A phenylalanine on a strand near the target's N-terminus lies at the heart of this site, touched by all three binding loops of a nanobody. The target is a cytotoxin from the Parcubacteria group, or possibly one domain of it.

Target sequence: MSLLFTEPFKRDYGELPAKIQQALDKALKLLMSNARHPSLRARKLPGTEIWYARITRDYRFTFQHAGDSVILRRTGTHDILKRERKI

Starting nanobody: QLQLVESGGGLVQAGGSMRLSCAASGTSGPPYVGWHRQAPGKQRELVARILLTDTYYDDSVKGRFTISRDNTKNTVYLQMNSLKVEDTAVYYCAADDRVTLSAYGNFLYWGQGTQVTVSS

Predicted structure:
């Protein structure tokens, strides 16, 4: 499995608190090694092909599958899920 | 397109210090950046790399070199301390927006390099 970092994701990452950046780094390594790991709590947004996963209690990231790759979309607080649903 | 420009190379005495810079354009800070070097007559080798905040160093430079990132300047640095004549090489910055565990150290985009010469 490979991860593709999009420009929106890279911008969102830069705005995260440093502790959340470190937690996201761990979550991304976990996703690459075991996408079904319980701590990710990965779920599909209803009515979409977009997935979200847990970084911490208050922080998430979103992604979509593209063949053998995972495209990283957004990261931040739960508010990013509302933005993904408007697509 | 991602473009990389190295700078900061030059002539330095053994035991000295130097900081190399790798400025990225055409993208926000790439997640995966590595510094490589090629000495005359030798194969190019990975010196250090950074994946987000996770770092790796070749044993020959561990403890002497530090890779770091400044996202506000879209730049990655290689701080080189306690330089030895054996560190003389052309240093290349490389980067990728695609990351995989099985292809760790593979880079799609390369800079043109900057010469580092360490004199005794």
């Amino acid at each position: 499995m490979s991860l593709l970092f999009t420009e929106p994701f890279k911008r969102d990452y830069g705005e995260l608190p440093a502790k959340i950046q470190q937690a996201l780094d761990k979550a991304l390594k976990l996703l690459m090694s075991n996408a079904r790991h319980p701590s990710l709590r990965a779920r599909k947004l209803p009515g979409t092909e977009i997935w979200y996963a847990r970084i911490t209690r208050d922080y998430r990231f979103t992604f979509q599958h593209a063949g053998d790759s995972v495209i990283l979309r957004r990261t931040g607080t739960h508010d990013i899920l509302k933005r993904e649903r408007k697509i | 397109q991602l473009q990389l420009v190295e700078s900061g190379g030059g002539l330095v005495q053994a035991g000295g210090s130097m900081r190399l810079s790798c400025a990225a354009s055409g993208t926000s800070g790439p997640p995966y950046v590595g510094w490589h070097r090629q000495a005359p007559g030798k194969q190019r080798e990975l010196v250090a790399r950074i994946l987000l905040t996770d770092t790796y160093y070749d044993d020959s430079v561990k403890g002497r070199f530090t890779i770091s990132r400044d996202n506000t300047k879209n730049t990655v640095y290689l701080q080189m301390n306690s330089l030895k004549v054996e560190d003389t090489a052309v240093y290349y910055c490389a980067a990728d927006d695609r990351v995989t565990l099985s292809a760790y150290g593979n880079f799609l985009y390369w800079g043109q390099g900057t010469q580092v010469t360490v004199s005794s």

All structures and effects on binding described here are computed, not measured in a laboratory. Residues are numbered sequentially along each chain, without an antibody scheme. Each step alters the parent sequence, meaning the best design so far.

The first step is T53R in CDR2, where the binder's Thr53 hydrogen-bonds to Asp25 on a target helix. For the T53R variant, predicted affinity improves. Arg53 forms a salt bridge with Asp25, hydrogen-bonds to target Gln21 and rests against Gln22. Pairing a long cationic side chain with the acid probably outweighs a backbone hydrogen bond lost between binder Ser28 and target Glu7. T53R is carried forward.

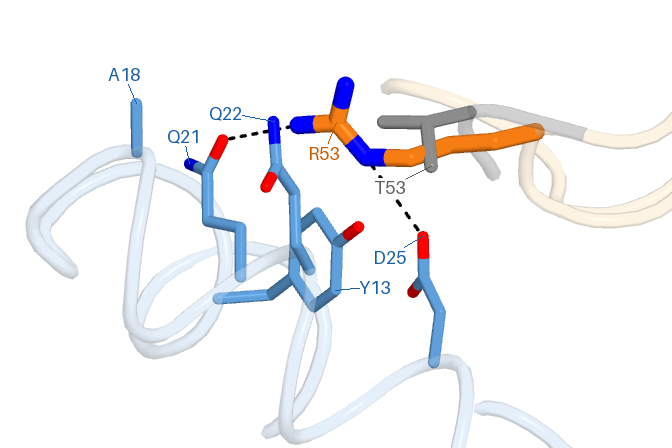
T53R near target Gln21, Gln22 and Asp25, with the old side chain gray, the new one orange and target residues blue. Each close-up shows one of several predicted models, with close polar atoms joined by dashes; the discussion ignores those that don't recur across predictions.

D97N alters CDR3, where Asp97 pairs backbones with target Phe5 and forms a salt bridge to Lys10, but sits near the like-charged Glu7. Carrying D97N, the binder is predicted to be much like the parent sequence, which stays. Asn97 keeps the backbone pairing and hydrogen-bonds to Lys10, so lost attraction and relieved repulsion may cancel.

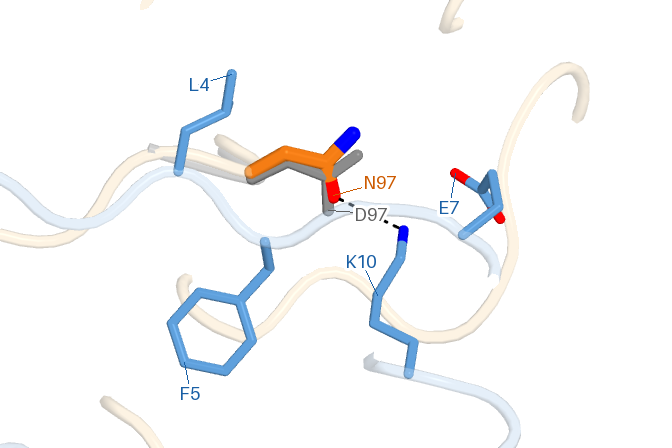
D97N beside target Phe5, Glu7 and Lys10.

In CDR1, S28T replaces a serine that hydrogen-bonds to target Glu7 and Lys10. The resulting binder is modelled as looser than the parent sequence. Thr28 adds a backbone hydrogen bond to Glu7 and leans on Lys10, so the contacts do not explain the decline.

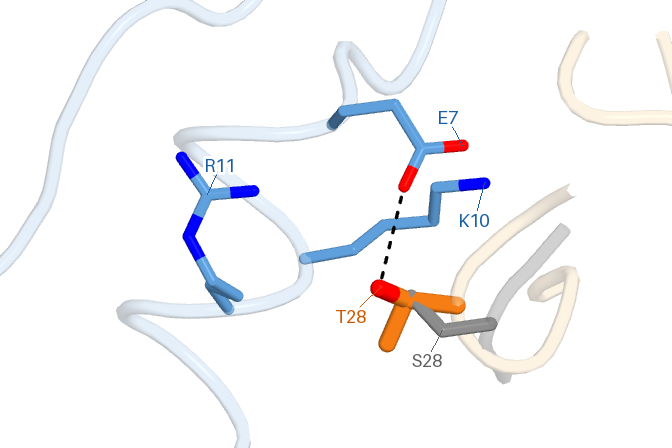
S28T beside target Glu7, Lys10 and Arg11.

P31W/R53L changes a proline lying against target Phe5 and the arginine paired with target Asp25. With both applied, predicted binding is greatly reduced, and no reliable bound arrangement emerges. Tryptophan may crowd Phe5, and leucine cannot form the salt bridge, but their effects cannot be separated.

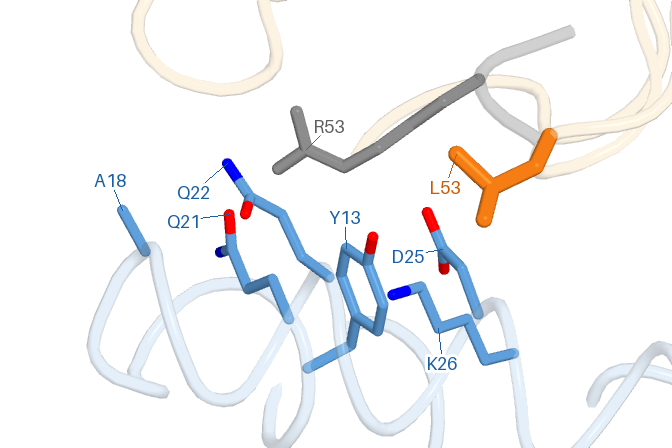
R53L near target Gln21, Gln22 and Asp25.

P31A/R98K replaces that same proline along with the binder's Arg98, which hydrogen-bonds to target Ser2 and Ser69. If this pair is applied, binding is expected to stay flat, so it is not kept. Ala31 still touches Phe5, while Lys98 lies against target Ser2 and Leu4 without the hydrogen bonds. New contacts elsewhere, including binder Leu51 with target Phe5 and binder Leu52 with target Tyr13, may offset the losses.

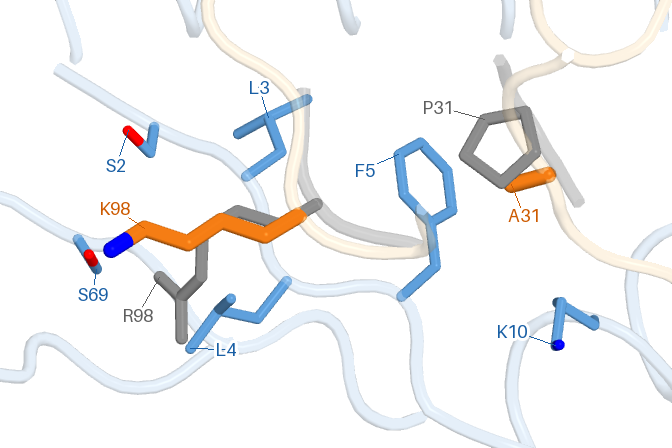
P31A/R98K with target Ser2, Leu4, Phe5 and Ser69.

T100S/L101E alters the binder's Thr100, which touches target Ser2, and its Leu101, which covers target Met32 and Ser33. If these are introduced, the computed verdict is essentially no change, and the parent sequence stands. Ser100 still meets Ser2, and Glu101 retains Met32, perhaps through the nonpolar stem of its side chain.

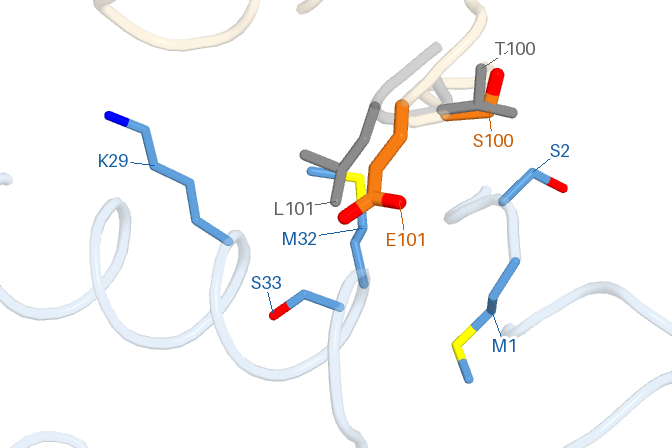
T100S/L101E with target Ser2, Met32 and Ser33.

S28Y/D54Y replaces the serine bonded to target Glu7 and Lys10 and an aspartate salt-bridged to target Lys29. For this variant, predicted affinity declines sharply. Tyr28 rests on target Lys10 and Arg11, Tyr54 rests on target Asp25 and Lys29, and binder Thr27 loses its hydrogen bonds. Aromatic packing seems a poor exchange for polar bonds on this charged surface.

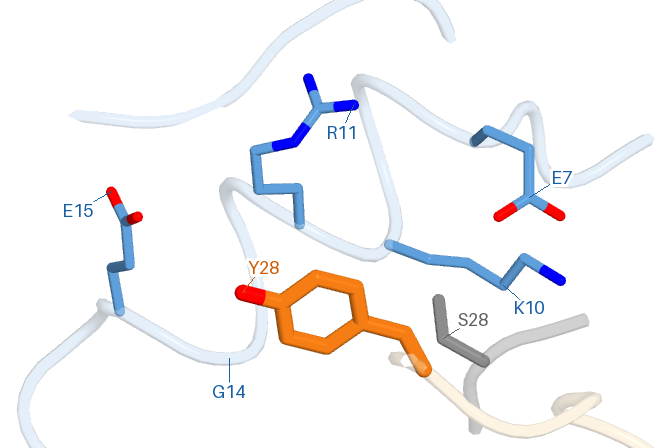
S28Y near target Glu7, Lys10 and Arg11.

V99P changes a valine that pairs backbones with target Leu3 and nestles against Phe5 and Met32. Carrying V99P, the binder is predicted to be far weaker and cannot be placed with confidence. Proline lacks an amide hydrogen and constrains the backbone, which probably disrupts the strand pairing.

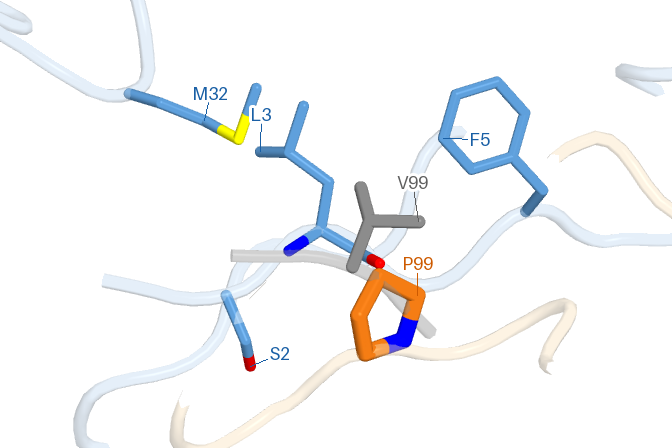
V99P laid onto the earlier design's pose, with target Leu3, Phe5 and Met32.

D97N/V99I revisits the aspartate near target Glu7 and Lys10 and the valine against target Phe5 and Met32. The resulting binder is modelled as tighter than the parent sequence. Both backbone pairings persist, Ile99 adds packing against target Leu3, and binder Ser28 regains its backbone bond to Glu7. Since D97N alone is neutral, fuller hydrophobic packing by isoleucine is the likely cause, although the two may cooperate. Both join the parent sequence.

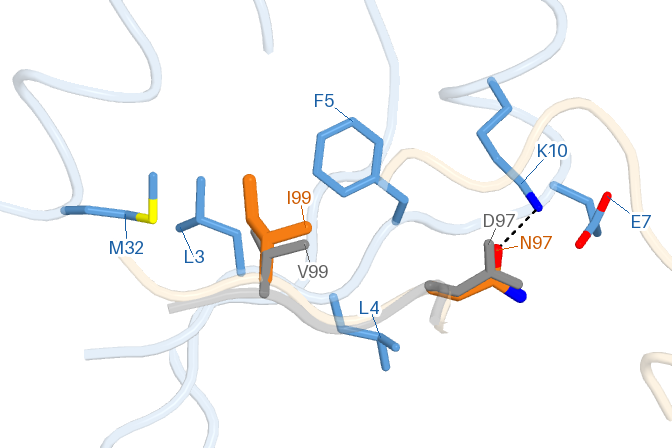
D97N/V99I with target Leu3, Phe5, Glu7, Lys10 and Met32.

R98S shortens the side chain that hydrogen-bonds to target Ser2 and Ser69. With R98S applied, modelled binding is much reduced. Ser98 touches only target Leu4. Lysine also lacks those hydrogen bonds yet is tolerated alongside P31A, so length or positive charge may matter more than the bonds themselves.

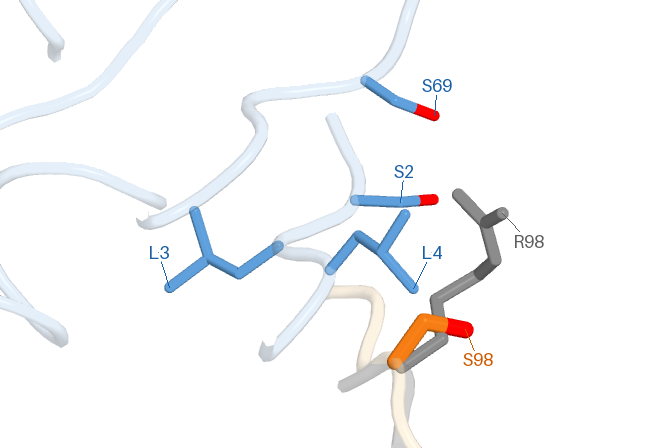
R98S with target Ser2, Leu4 and Ser69.

L52W/I99T changes a leucine touching target Phe5 and Asp25 and the isoleucine set among target Leu3, Phe5 and Met32. If both are applied, binding is expected to fall steeply. No dependable complex is available to inspect, but excess bulk at position 52 or added polarity at 99 could disturb the packing around Phe5.

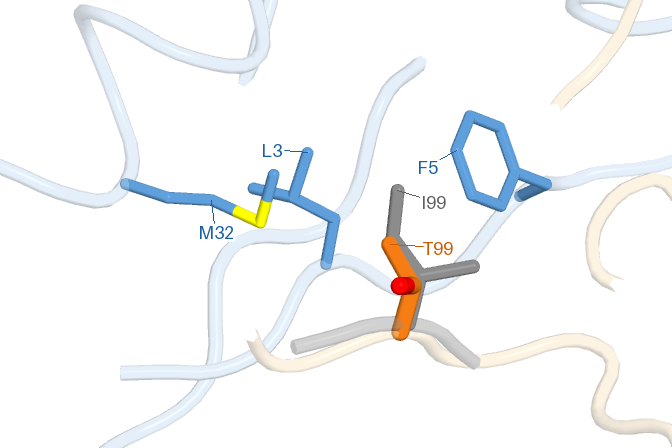
I99T with target Leu3, Phe5 and Met32.

P31D/R53N replaces the proline on target Phe5 and the arginine engaging target Gln21 and Asp25. If these are introduced, the computed verdict is severe impairment, with the binder's placement left uncertain. A charge beside the aromatic ring, the missing salt bridge, or both could be responsible.

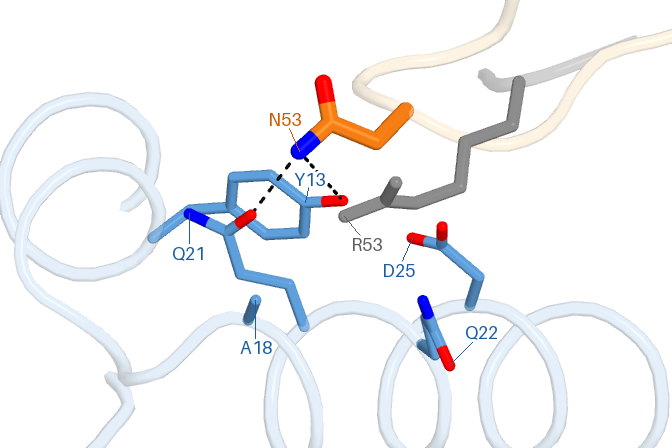
R53N near target Gln21, Gln22 and Asp25.

R53T/N97D restores two starting residues, replacing the arginine paired with target Asp25 and the asparagine bonded to target Phe5 and Lys10. For this variant, predicted affinity declines. Thr53 hydrogen-bonds to Asp25, while Asp97 recovers both its salt bridge to Lys10 and its like-charge encounter with target Glu7. The earlier single substitutions point to losing the arginine as the likelier cause.

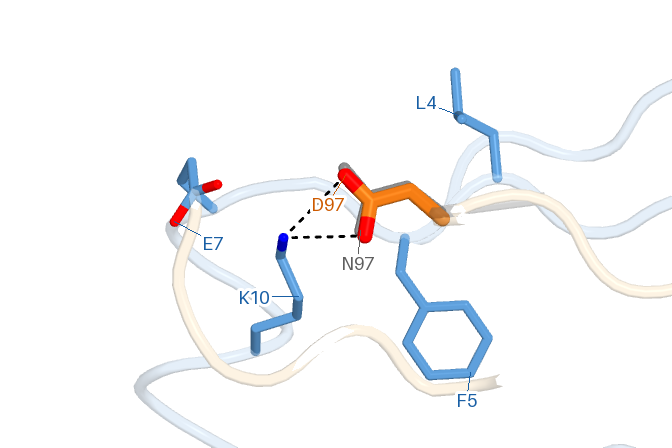
N97D beside target Phe5, Glu7 and Lys10.

L101W enlarges a leucine that now touches target Lys29, Met32 and Ser33. Carrying L101W, the binder is expected to be far weaker than the parent sequence. Trp101 keeps Lys29 and Met32 but loses Ser33. The tolerated glutamate also lacks that contact, so the ring's bulk is a more plausible explanation.

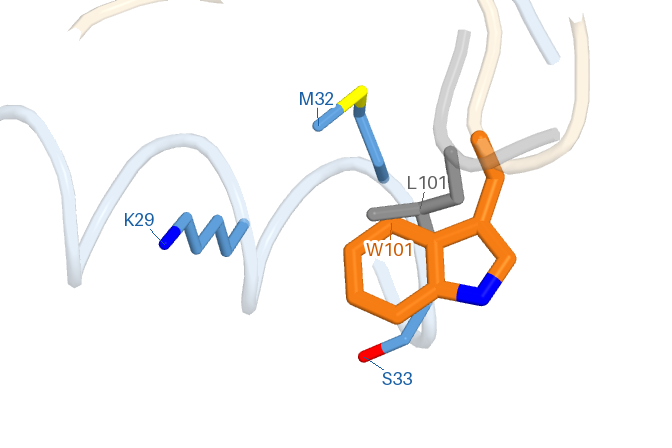
L101W with target Lys29, Met32 and Ser33.

R98L/I99Y changes the arginine bonded to target Ser2 and Ser69 and the isoleucine against target Leu3, Phe5 and Met32. The resulting binder is modelled as much looser. Leu98 makes no hydrogen bonds to the target, and Tyr99 keeps its backbone pairing but packs only against Met32. Binder Arg53 also loses its salt bridge, suggesting that a poor local fit shifts the wider interface.

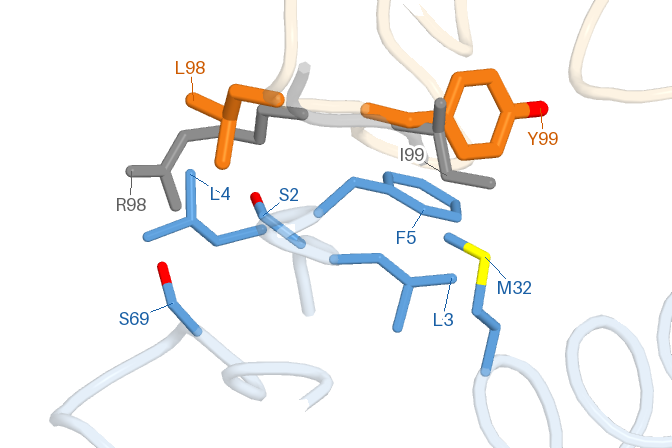
R98L/I99Y with target Ser2, Leu3, Phe5, Met32 and Ser69.

R53T/R98L replaces two arginines, one engaging target Gln21 and Asp25, the other target Ser2 and Ser69. With both applied, predicted binding is heavily reduced, and no convincing complex forms. Each substitution removes a long, charged side chain from the interface, so both may contribute.

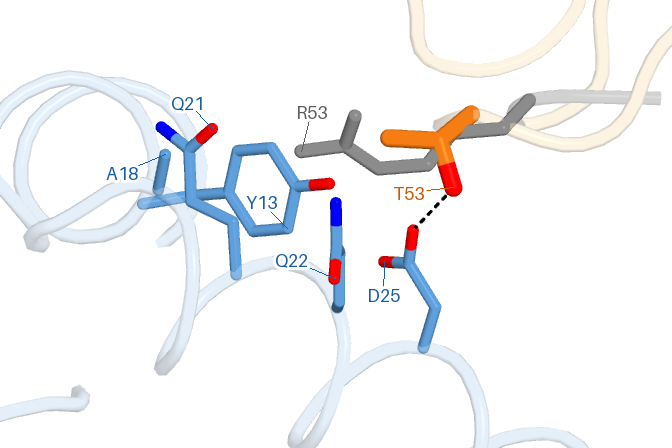
R53T near target Gln21, Gln22 and Asp25.

T100S/L108A trims two CDR3 residues, a threonine touching target Ser2 and a leucine with no persistent target contact. If this pair is applied, binding is expected to go up. Ser100 still touches Ser2 and Ala108 gains no lasting contact, so the contacts leave the gain unexplained, and neither substitution can take sole credit. Both are kept.

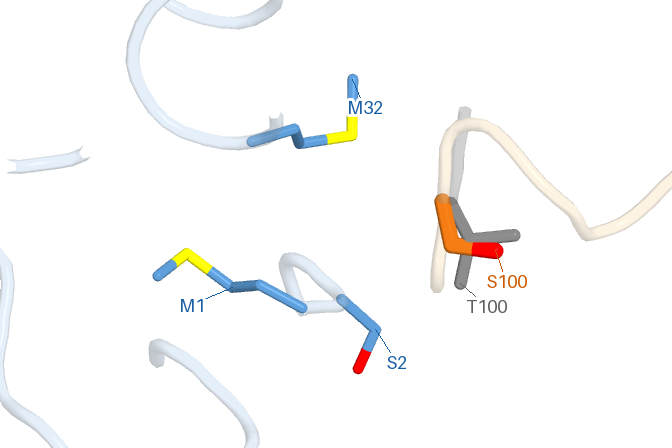
T100S with target Met1, Ser2 and Met32.

The best design overall carries T53R/D97N/V99I/T100S/L108A. Its interface is confidently modelled, and it is predicted to bind far better than the starting nanobody.

Final sequence: QLQLVESGGGLVQAGGSMRLSCAASGTSGPPYVGWHRQAPGKQRELVARILLRDTYYDDSVKGRFTISRDNTKNTVYLQMNSLKVEDTAVYYCAADNRISLSAYGNFAYWGQGTQVTVSS

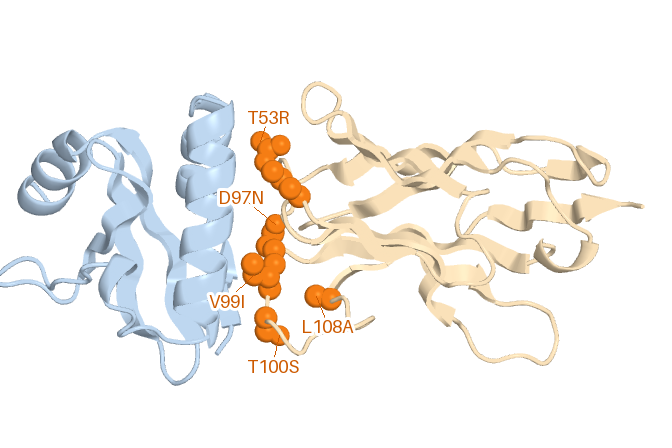
The final complex, with the target pale blue, the binder pale orange and side chains that differ from the start as orange spheres.

The predictions favor a binder whose positions 97 and 99 pair backbones with target Phe5 and Leu3. Position 99 suits a branched hydrophobic side chain, preferably isoleucine, while 97 accepts asparagine or aspartate. The binder's Pro31 and Leu52 complete the packing around Phe5. Around this core, the favored binder residues are polar: Arg53 facing target Asp25, Asp54 facing target Lys29, small hydroxyl residues at 27 and 28 facing target Glu7 and Lys10, and a long cationic residue at 98. Serine at 100 and alanine at 108 are favored as a pair.

The predictions argue against proline at 99, serine at 98, threonine at 28 and tryptophan at 101. Large aromatics at 28, 31, 52, 54 and 99 also look best avoided, though that evidence comes only from paired substitutions.